The starting design was an antibody Fv that lay across a largely helical face of its target, a fungal DUF718 domain protein.

Target sequence: MWKPHAPPPTRVTKSPDPEPKRAVRRIAQIVKLKPEFVSKYKEVHAAVWPEVLEQIKACNIEDYSIFHDAGTGILFASFKYVGNDYTSDMERMRENPKVKEWWAMTDGFQESFVPGAHSSESGPPWWREVEEVFYLE

Starting design: VH: EVQLVESGGGLVQPGGSLRLSCAASGFDFDINEIHWVRQAPGKGLEWVASIDNDDRLISYADSVKGRFTISADTSKNTAYLQMNSLRAEDTAVYYCARLIFSEETYWGQGTLVTVSS VL: DIQMTQSPSSLSASVGDRVTITCRASQSIFFFLAWYQQKPGKAPKLLIYSARSLASGVPSRFSGSRSGTDFTLTISSLQPEDFATYYCQQDLTDPYTFGQGTKVEIK

Structure prediction before any mutation:
């Protein structure tokens, strides 16, 4: 599954005294990429649909990266969530028709590690969330 | 500029073998996918085989599986199609092509293979 | 395997006519469809990629559209150089199958 890099939230702090930091949730996820679709996956992510990029930004996602390990076939995604209501923002993402179309395609390139997962649109999460074990600012 | 040049076609008897070559220039062969597509006289295009040099993925059409072998020599920027156990229905012009999902698809001019007794 | 059903197999048209060629995929291929033009004795030439995107150097009278698994190539005003055979190809997954072709002939 591809999730484009999200731009920062619309608010920018410019105060000489630092404003309190926004709550930041760091999320890391894995899914398997089918080997026959590695080239196709890279190709489509070189030109992600603007509507998908805009929705990711609107849902308060920043610093979004997807990494591929060819040896294991694993895709590693990480991003920061900087919004106030993660559940609500992810519901808005899932309701967007362009995001649904994008996910239907990328789900076809991938195999989920999550038992019972069938799609990114509904049911158990398609990408398996993994635990953060170290962070350095 | 991208250029693909096929060679190795000719007349061969049924059951015989031929090796086609596709010499590429003007792009990085190591990260590209090369396809063979054939066209029988008066007929449409038929995809035959592909090799993805980056991921080393190889695929064949059912009609040639077990008889044809696609390979590449990246040091020579050349792809090959080894065709064994040739049949009359393999008679075609064979094209090599770079068929990726953008405006950068490129085709050679083709090489004729005739399988006839 | 994904079957690509192309219609019509041939058509006759006059210069200036609007020509429409269709291609149906047997299952979803999203936008992974290309259209090619082929003239006798020549390699195919790419016209449309990603279902709707015009390839470089291709005249704007050519356009592609998609509705589900149905794809259309349109020539808005046929020119003398457009008399050729046209093929669709799905490029989602192997085998990367072609439609059987549509021959566009002068009326």
């Amino acid at each position: 599954m591809w999730k484009p890099h999200a731009p920062p939230p619309t608010r920018v702090t410019k105060s000489p005294d630092p404003e309190p930091k926004r709550a930041v949730r760091r999320i890391a996820q894995i899914v398997k990429l089918k080997p026959e679709f590695v080239s196709k996956y890279k190709e489509v992510h070189a030109a992600v649909w603007p509507e998908v990029l805009e929705q990711i930004k609107a849902c308060n996602i920043e610093d979004y990266s997807i990494f591929h390990d060819a040896g294991t076939g694993i895709l590693f995604a990480s991003f920061k969530y900087v919004g106030n209501d993660y559940t609500s923002d992810m519901e808005r993402m899932r309701e967007n028709p362009k995001v649904k179309e994008w996910w239907a395609m990328t789900d076809g390139f991938q195999e989920s590690f999550v038992p019972g997962a069938h799609s990114s649109e509904s049911g158990p999460p398609w990408w398996r969330e993994v635990e953060e074990v170290f962070y350095l600012e | 500029e991208v250029q693909l040049v096929e060679s190795g076609g000719g007349l061969v008897q049924p059951g015989g073998s031929l090796r086609l070559s596709c010499a590429a220039s003007g792009f990085d062969f190591d990260i590209n996918e090369i396809h063979w597509v054939r066209q029988a006289p008066g007929k449409g295009l038929e995809w035959v085989a592909s090799i993805d040099n980056d991921d080393r993925l190889i695929s064949y059409a059912d009609s040639v599986k077990g008889r044809f072998t696609i390979s590449a020599d990246t040091s020579k920027n050349t792809a090959y199609l080894q065709m064994n156990s040739l049949r009359a229905e393999d008679t075609a012009v064979y094209y090599c092509a770079r068929l990726i999902f953008s405006e950068e698809t490129y085709w050679g001019q083709g090489t004729l293979v005739t399988v006839s007794s | 395997d994904i079957q690509m059903t192309q219609s019509p197999s041939s058509l006759s048209a006059s210069v200036g006519d609007r020509v429409t060629i269709t291609c149906r995929a047997s299952q979803s291929i999203f936008f992974f469809l290309a259209w090619y033009q082929q003239k006798p004795g020549k390699a195919p030439k790419l016209l449309i990629y990603s279902a709707r995107s015009l390839a470089s150097g291709v005249p704007s009278r050519f356009s592609g559209s998609r509705s589900g698994t149905d794809f259309t190539l349109t020539i808005s005003s046929l020119q003398p150089e457009d008399f050729a055979t046209y093929y669709c190809q799905q490029d989602l997954t192997d085998p990367y199958t072609f439609g059987q072709g549509t021959k566009v002939e002068i009326k």

Nothing was measured in the lab, and every structure and effect described here is a computed prediction. Residues are numbered sequentially along each chain, not by an antibody scheme.

The heavy chain supplied most of the polar contacts. In CDR-H2, D52 and D55 hydrogen-bonded to target S39, D54 formed a salt bridge with target K42, and L57 rested on target E36, while F101 of CDR-H3 lay against target E43. The light chain was more hydrophobic: F30, F31 and F32 of CDR-L1 gathered around target M105, and L92 of CDR-L3 leaned on target F109. Light-chain D91 made a backbone hydrogen bond with target K40, and framework R66 paired with target E101.

The first step combined heavy-chain D55M with light-chain L92K. The aspartate had touched target V38 as well as S39, and the leucine had covered target F109. The pair was predicted to impair binding, and no reliable placement emerged. Methionine is a poor hydrogen-bond partner for serine, and lysine puts a charge beside an aromatic ring, so either could have been responsible.

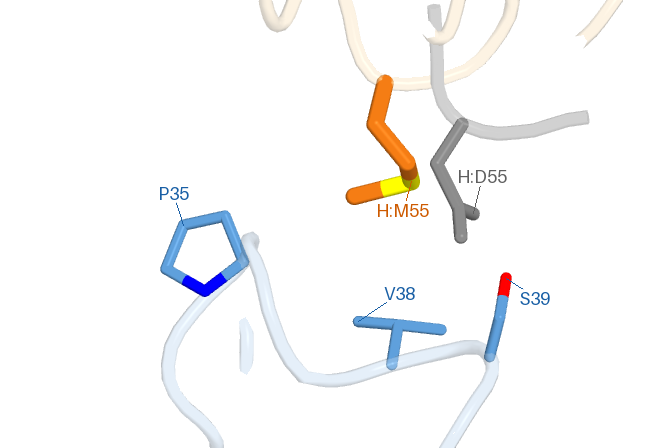
Heavy-chain D55M beside target P35, V38 and S39, with the old side chain in gray, the new one in orange and target residues in blue. Here and below, any dashes link polar atoms that lie close in one sampled model; a bond that most other predictions lack is treated as absent in the text.

Light-chain F32Y added a hydroxyl to a ring nestled among target K40, V44, M105 and F109. Predicted binding was impaired, and the Fv's position became uncertain. This mostly nonpolar hollow probably offered too little room, or no partner, for the hydroxyl.

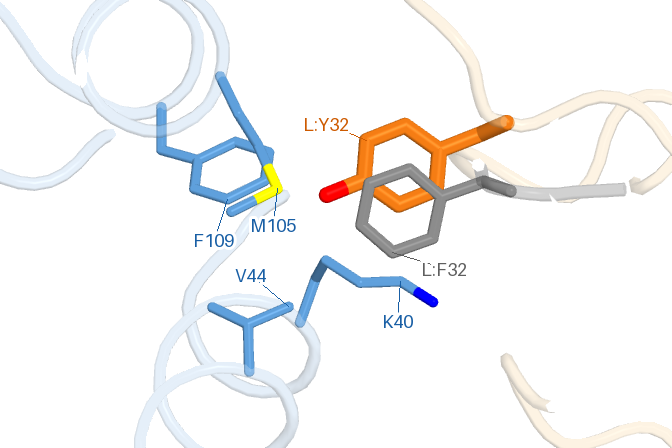
Light-chain F32Y among target K40, V44, M105 and F109.

Heavy-chain I100R replaced a CDR-H3 isoleucine that only grazed target E43. It was predicted to improve binding and became the current lead. The arginine lay along E43 and formed a salt bridge with it, so its reach and positive charge may have contributed.

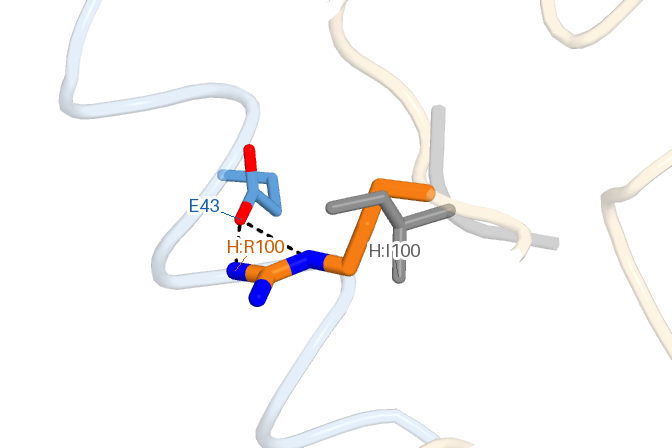
Heavy-chain I100R next to target E43.

Heavy-chain R100G then removed the side chain that paired with target E43. Predicted binding was essentially unchanged, and the lead kept its arginine. Glycine made no lasting contact, and heavy-chain D55 slipped off target V38. The salt bridge was evidently dispensable, so part of the earlier gain may have come from removing the branched isoleucine.

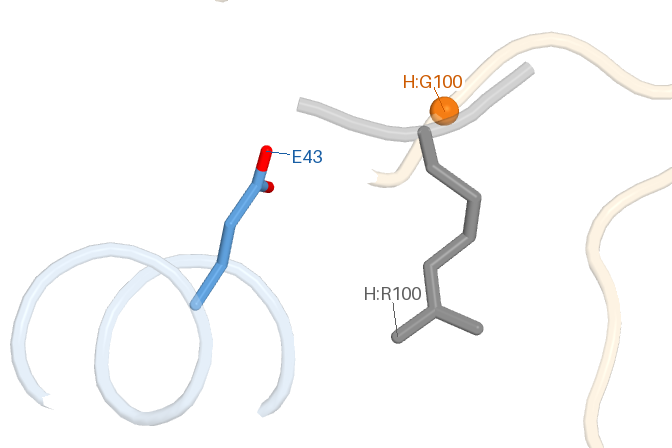
Heavy-chain R100G next to target E43.

Light-chain F31T shrank a ring that spanned target W49 and M105. This made little difference to predicted binding and was not kept. Threonine still reached W49 but not M105, and light-chain L92 gained a backbone hydrogen bond with target K40. The heavy chain lost its salt bridge to target E43 and its packing on V38 and V44. A ring at this position seemed optional.

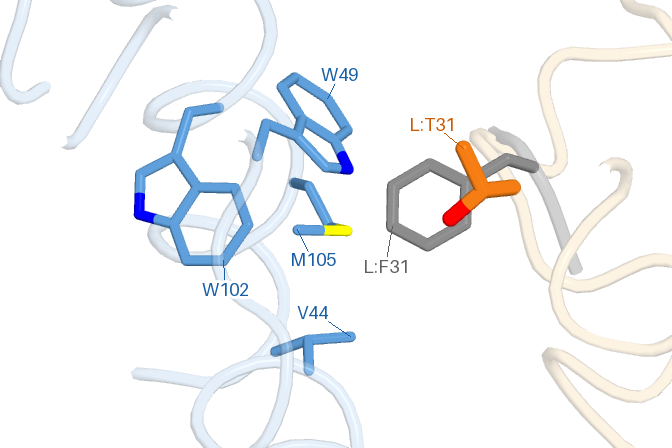
Light-chain F31T with target V44, W49, W102 and M105.

Next came light-chain F30S/L92I. In the current lead, F30 covered target A104 and M105, while L92 only brushed target F37, K40 and F109. Together the mutations were predicted to impair binding severely, leaving no trustworthy model of the complex. Serine gives up a broad nonpolar surface and isoleucine moves a branch closer to the backbone, but their effects could not be separated.

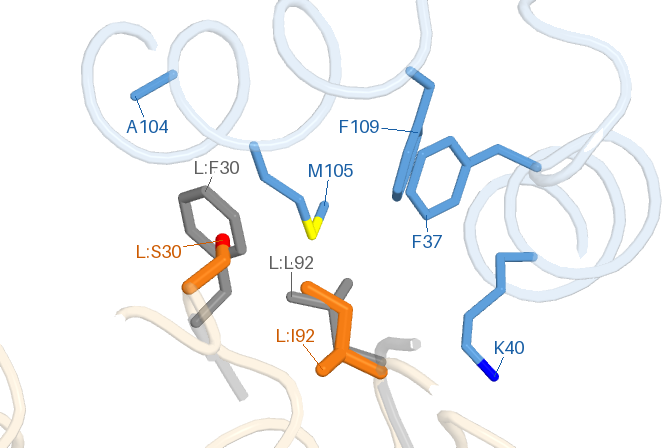
Light-chain F30S/L92I with target F37, K40, A104, M105 and F109.

Light-chain F31Y returned to the phenylalanine lying on target W49 and M105. The prediction was for improved binding, and this became the current lead. Tyrosine kept both contacts, and light-chain R52 no longer sat close to the like-charged target K98. That relief may have helped, although the tyrosine's own contacts did not explain the gain.

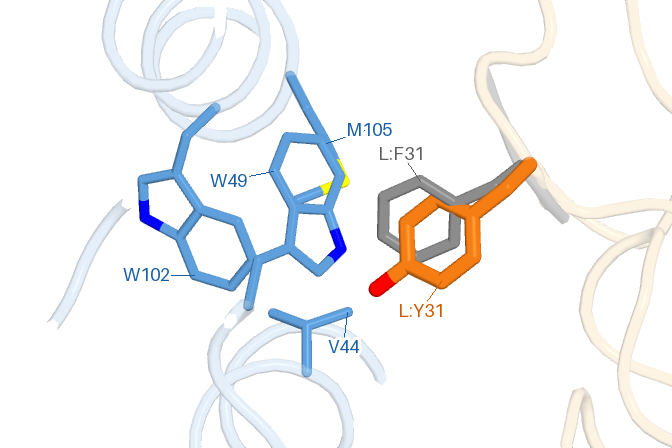
Light-chain F31Y with target V44, W49, W102 and M105.

Heavy-chain F101R was then tried with light-chain L92Q. The phenylalanine had packed against target E43 and V44, and the leucine had a backbone hydrogen bond with target K40. Predicted binding was badly impaired, with no dependable docking. Arginine might pair with E43 but would be a poor cover for V44. Both mutations made a nonpolar position polar, and neither could be blamed alone.

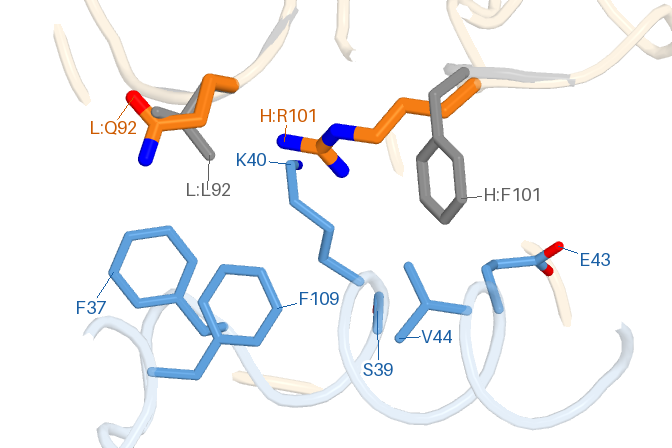
Heavy-chain F101R and light-chain L92Q, laid onto the earlier design's pose, with target F37, S39, K40, E43, V44 and F109.

Heavy-chain F101I exchanged the same ring over target E43 and V44 for an aliphatic side chain. Binding was predicted to stay about level, so the lead stood. Isoleucine preserved both contacts and added a backbone hydrogen bond with E43. Heavy-chain R100 also packed against that glutamate, but light-chain R52 was back near target K98. The site appeared to need nonpolar bulk more than aromaticity.

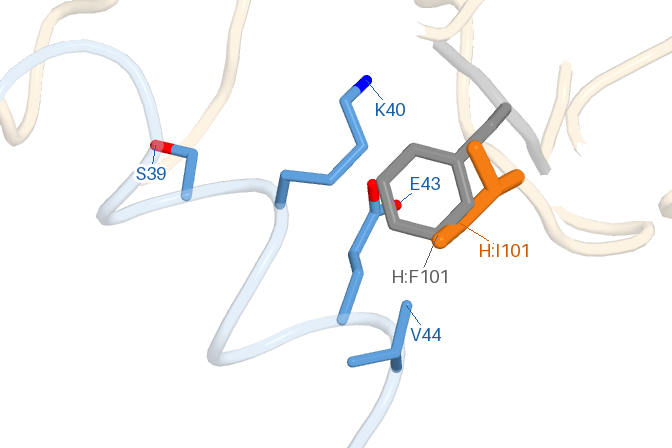
Heavy-chain F101I with target S39, K40, E43 and V44.

Light-chain L92E placed an acid where leucine made its backbone hydrogen bond with target K40. This single mutation was predicted to impair binding sharply, and the Fv had no convincing placement. A nearby lysine might seem to invite glutamate, but target F37 and F109 also border the site, and burying a charge against them was probably costly.

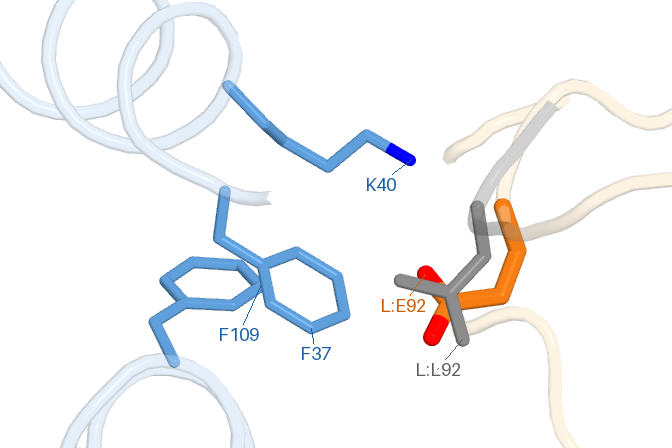
Light-chain L92E with target F37, K40 and F109.

Heavy-chain D55Y/L57V/F101I changed two loops at once. By now D55 only skimmed target P35, V38 and S39, while L57 rested on E36 and F101 on E43 and V44. The combination was predicted to improve binding and became the current lead. Y55 packed on target V38 and hydrogen-bonded to K42, V57 stayed on E36, and I101 behaved as before. Light-chain Y31 traded its contact with target M105 for a hydrogen bond to K98, which R52 again approached. Since F101I alone had been neutral, the CDR-H2 mutations were the likelier source, perhaps because tyrosine offers both a packing surface and a polar tip.

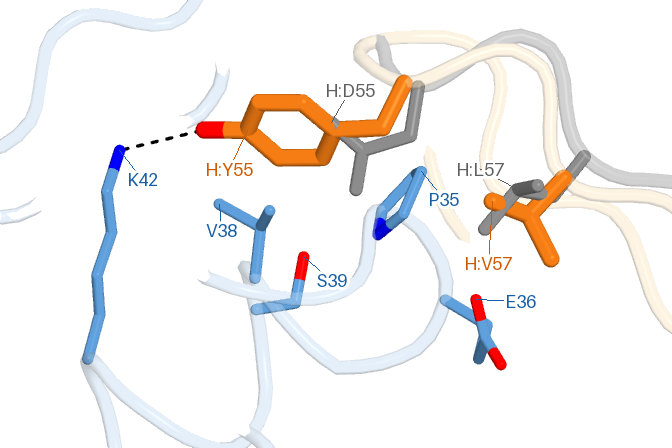
Heavy-chain D55Y/L57V with target P35, E36, V38, S39 and K42.

The following step joined heavy-chain D52I/Y55K to light-chain F32P. D52 had bonded to target S39, Y55 had engaged V38 and K42, and F32 had filled the hollow between K40, V44, M105 and F109. A large impairment of binding was predicted. Neither new heavy-chain residue held on to the target, the proline touched only M105, and heavy-chain I101 left target V44. Lost hydrogen bonds, a lysine near target K42 and a proline constraining CDR-L1 were all plausible causes.

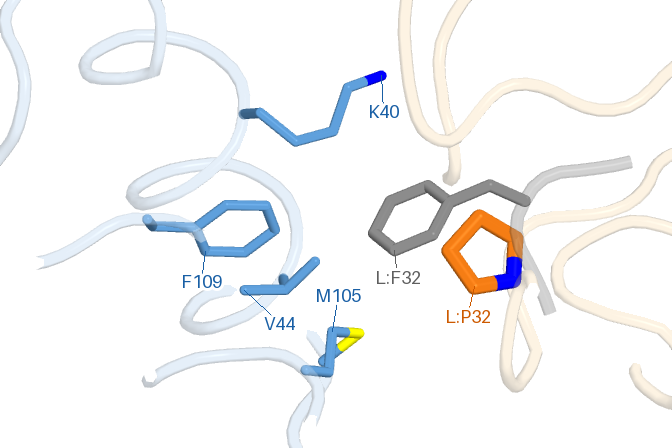
Light-chain F32P among target K40, V44, M105 and F109.

Light-chain F32L/D91L altered that same hollow-filling phenylalanine, along with the aspartate whose backbone bonded to target K40. Predicted binding improved, making this the current lead. L32 touched only target M105, and L91 kept the backbone bond, which needs no particular side chain. Light-chain F30 now reached target W49, and R52 left target K98 to form a salt bridge with E51. The light chain may have settled into a better fit, though neither mutation was tested alone.

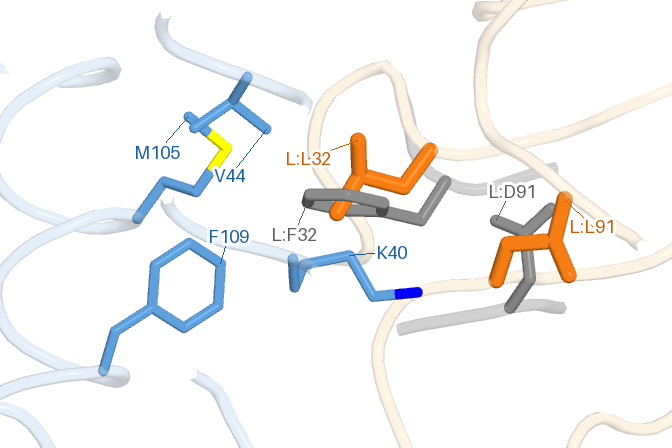
Light-chain F32L/D91L with target K40, V44, M105 and F109.

Heavy-chain Y55I/I101L was combined with light-chain F30K. Y55 had contacted target V38 and K42, I101 had covered E43 and V44, and F30 had spread over W49, E101, A104 and M105. These were predicted to impair binding heavily, and no well-defined complex remained. Losing the broad F30 contact was a reasonable suspect, but so was losing the tyrosine's hydrogen bond, and even the conservative I101L could not be cleared.

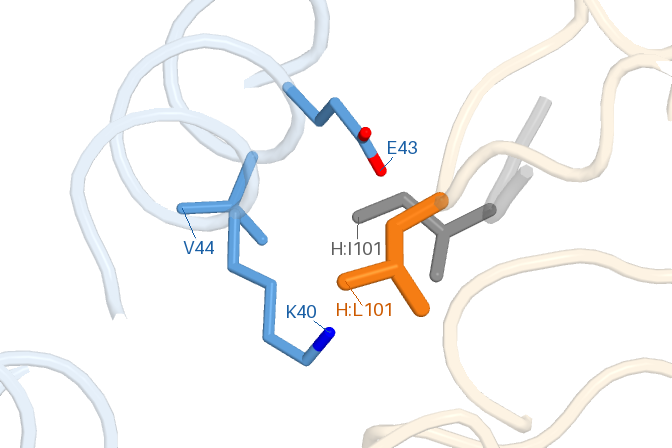
Heavy-chain I101L with target K40, E43 and V44.

The best design overall carried heavy-chain D55Y/L57V/I100R/F101I and light-chain F31Y/F32L/D91L. It was predicted to bind far better than the starting design, through a confidently modelled interface.

Final design: VH: EVQLVESGGGLVQPGGSLRLSCAASGFDFDINEIHWVRQAPGKGLEWVASIDNDYRVISYADSVKGRFTISADTSKNTAYLQMNSLRAEDTAVYYCARLRISEETYWGQGTLVTVSS VL: DIQMTQSPSSLSASVGDRVTITCRASQSIFYLLAWYQQKPGKAPKLLIYSARSLASGVPSRFSGSRSGTDFTLTISSLQPEDFATYYCQQLLTDPYTFGQGTKVEIK

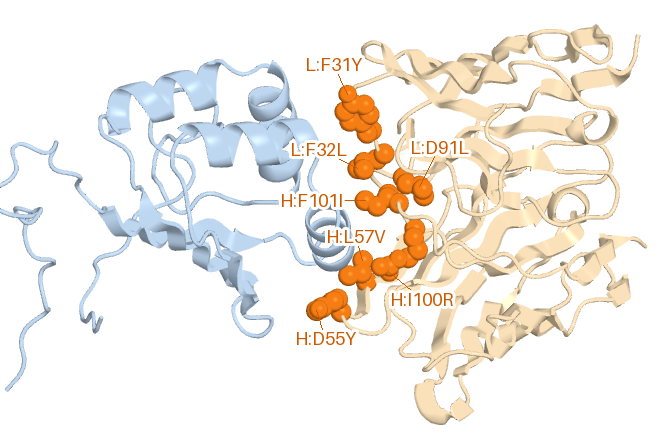
The whole final complex, with the target in pale blue, the binder in pale orange and side chains that differ from the start as orange spheres.

For this target, the predictions favored nonpolar cover over W49, A104, M105 and F109, with polar contacts around it. On the light chain, that meant phenylalanine at 30, tyrosine at 31 and leucine at 92, with leucines at 32 and 91 favored as a pair. Light-chain R52 and R66 met the target acids E51 and E101. On the heavy chain, the favored arrangement had D52 bonded to target S39, tyrosine at 55 spanning V38 and K42, valine at 57 on E36, and isoleucine or phenylalanine at 101 over E43 and V44. Arginine at heavy-chain 100 suited E43, although glycine did about as well.

The clearest things to avoid were glutamate at light-chain 92 and tyrosine at light-chain 32, each predicted to impair binding on its own. Every other variant that replaced light-chain L92 or F30 also fared worse, as did those that replaced heavy-chain D52 or Y55 or put arginine at heavy-chain 101. Those mutations always came with others, so the case against each is less certain.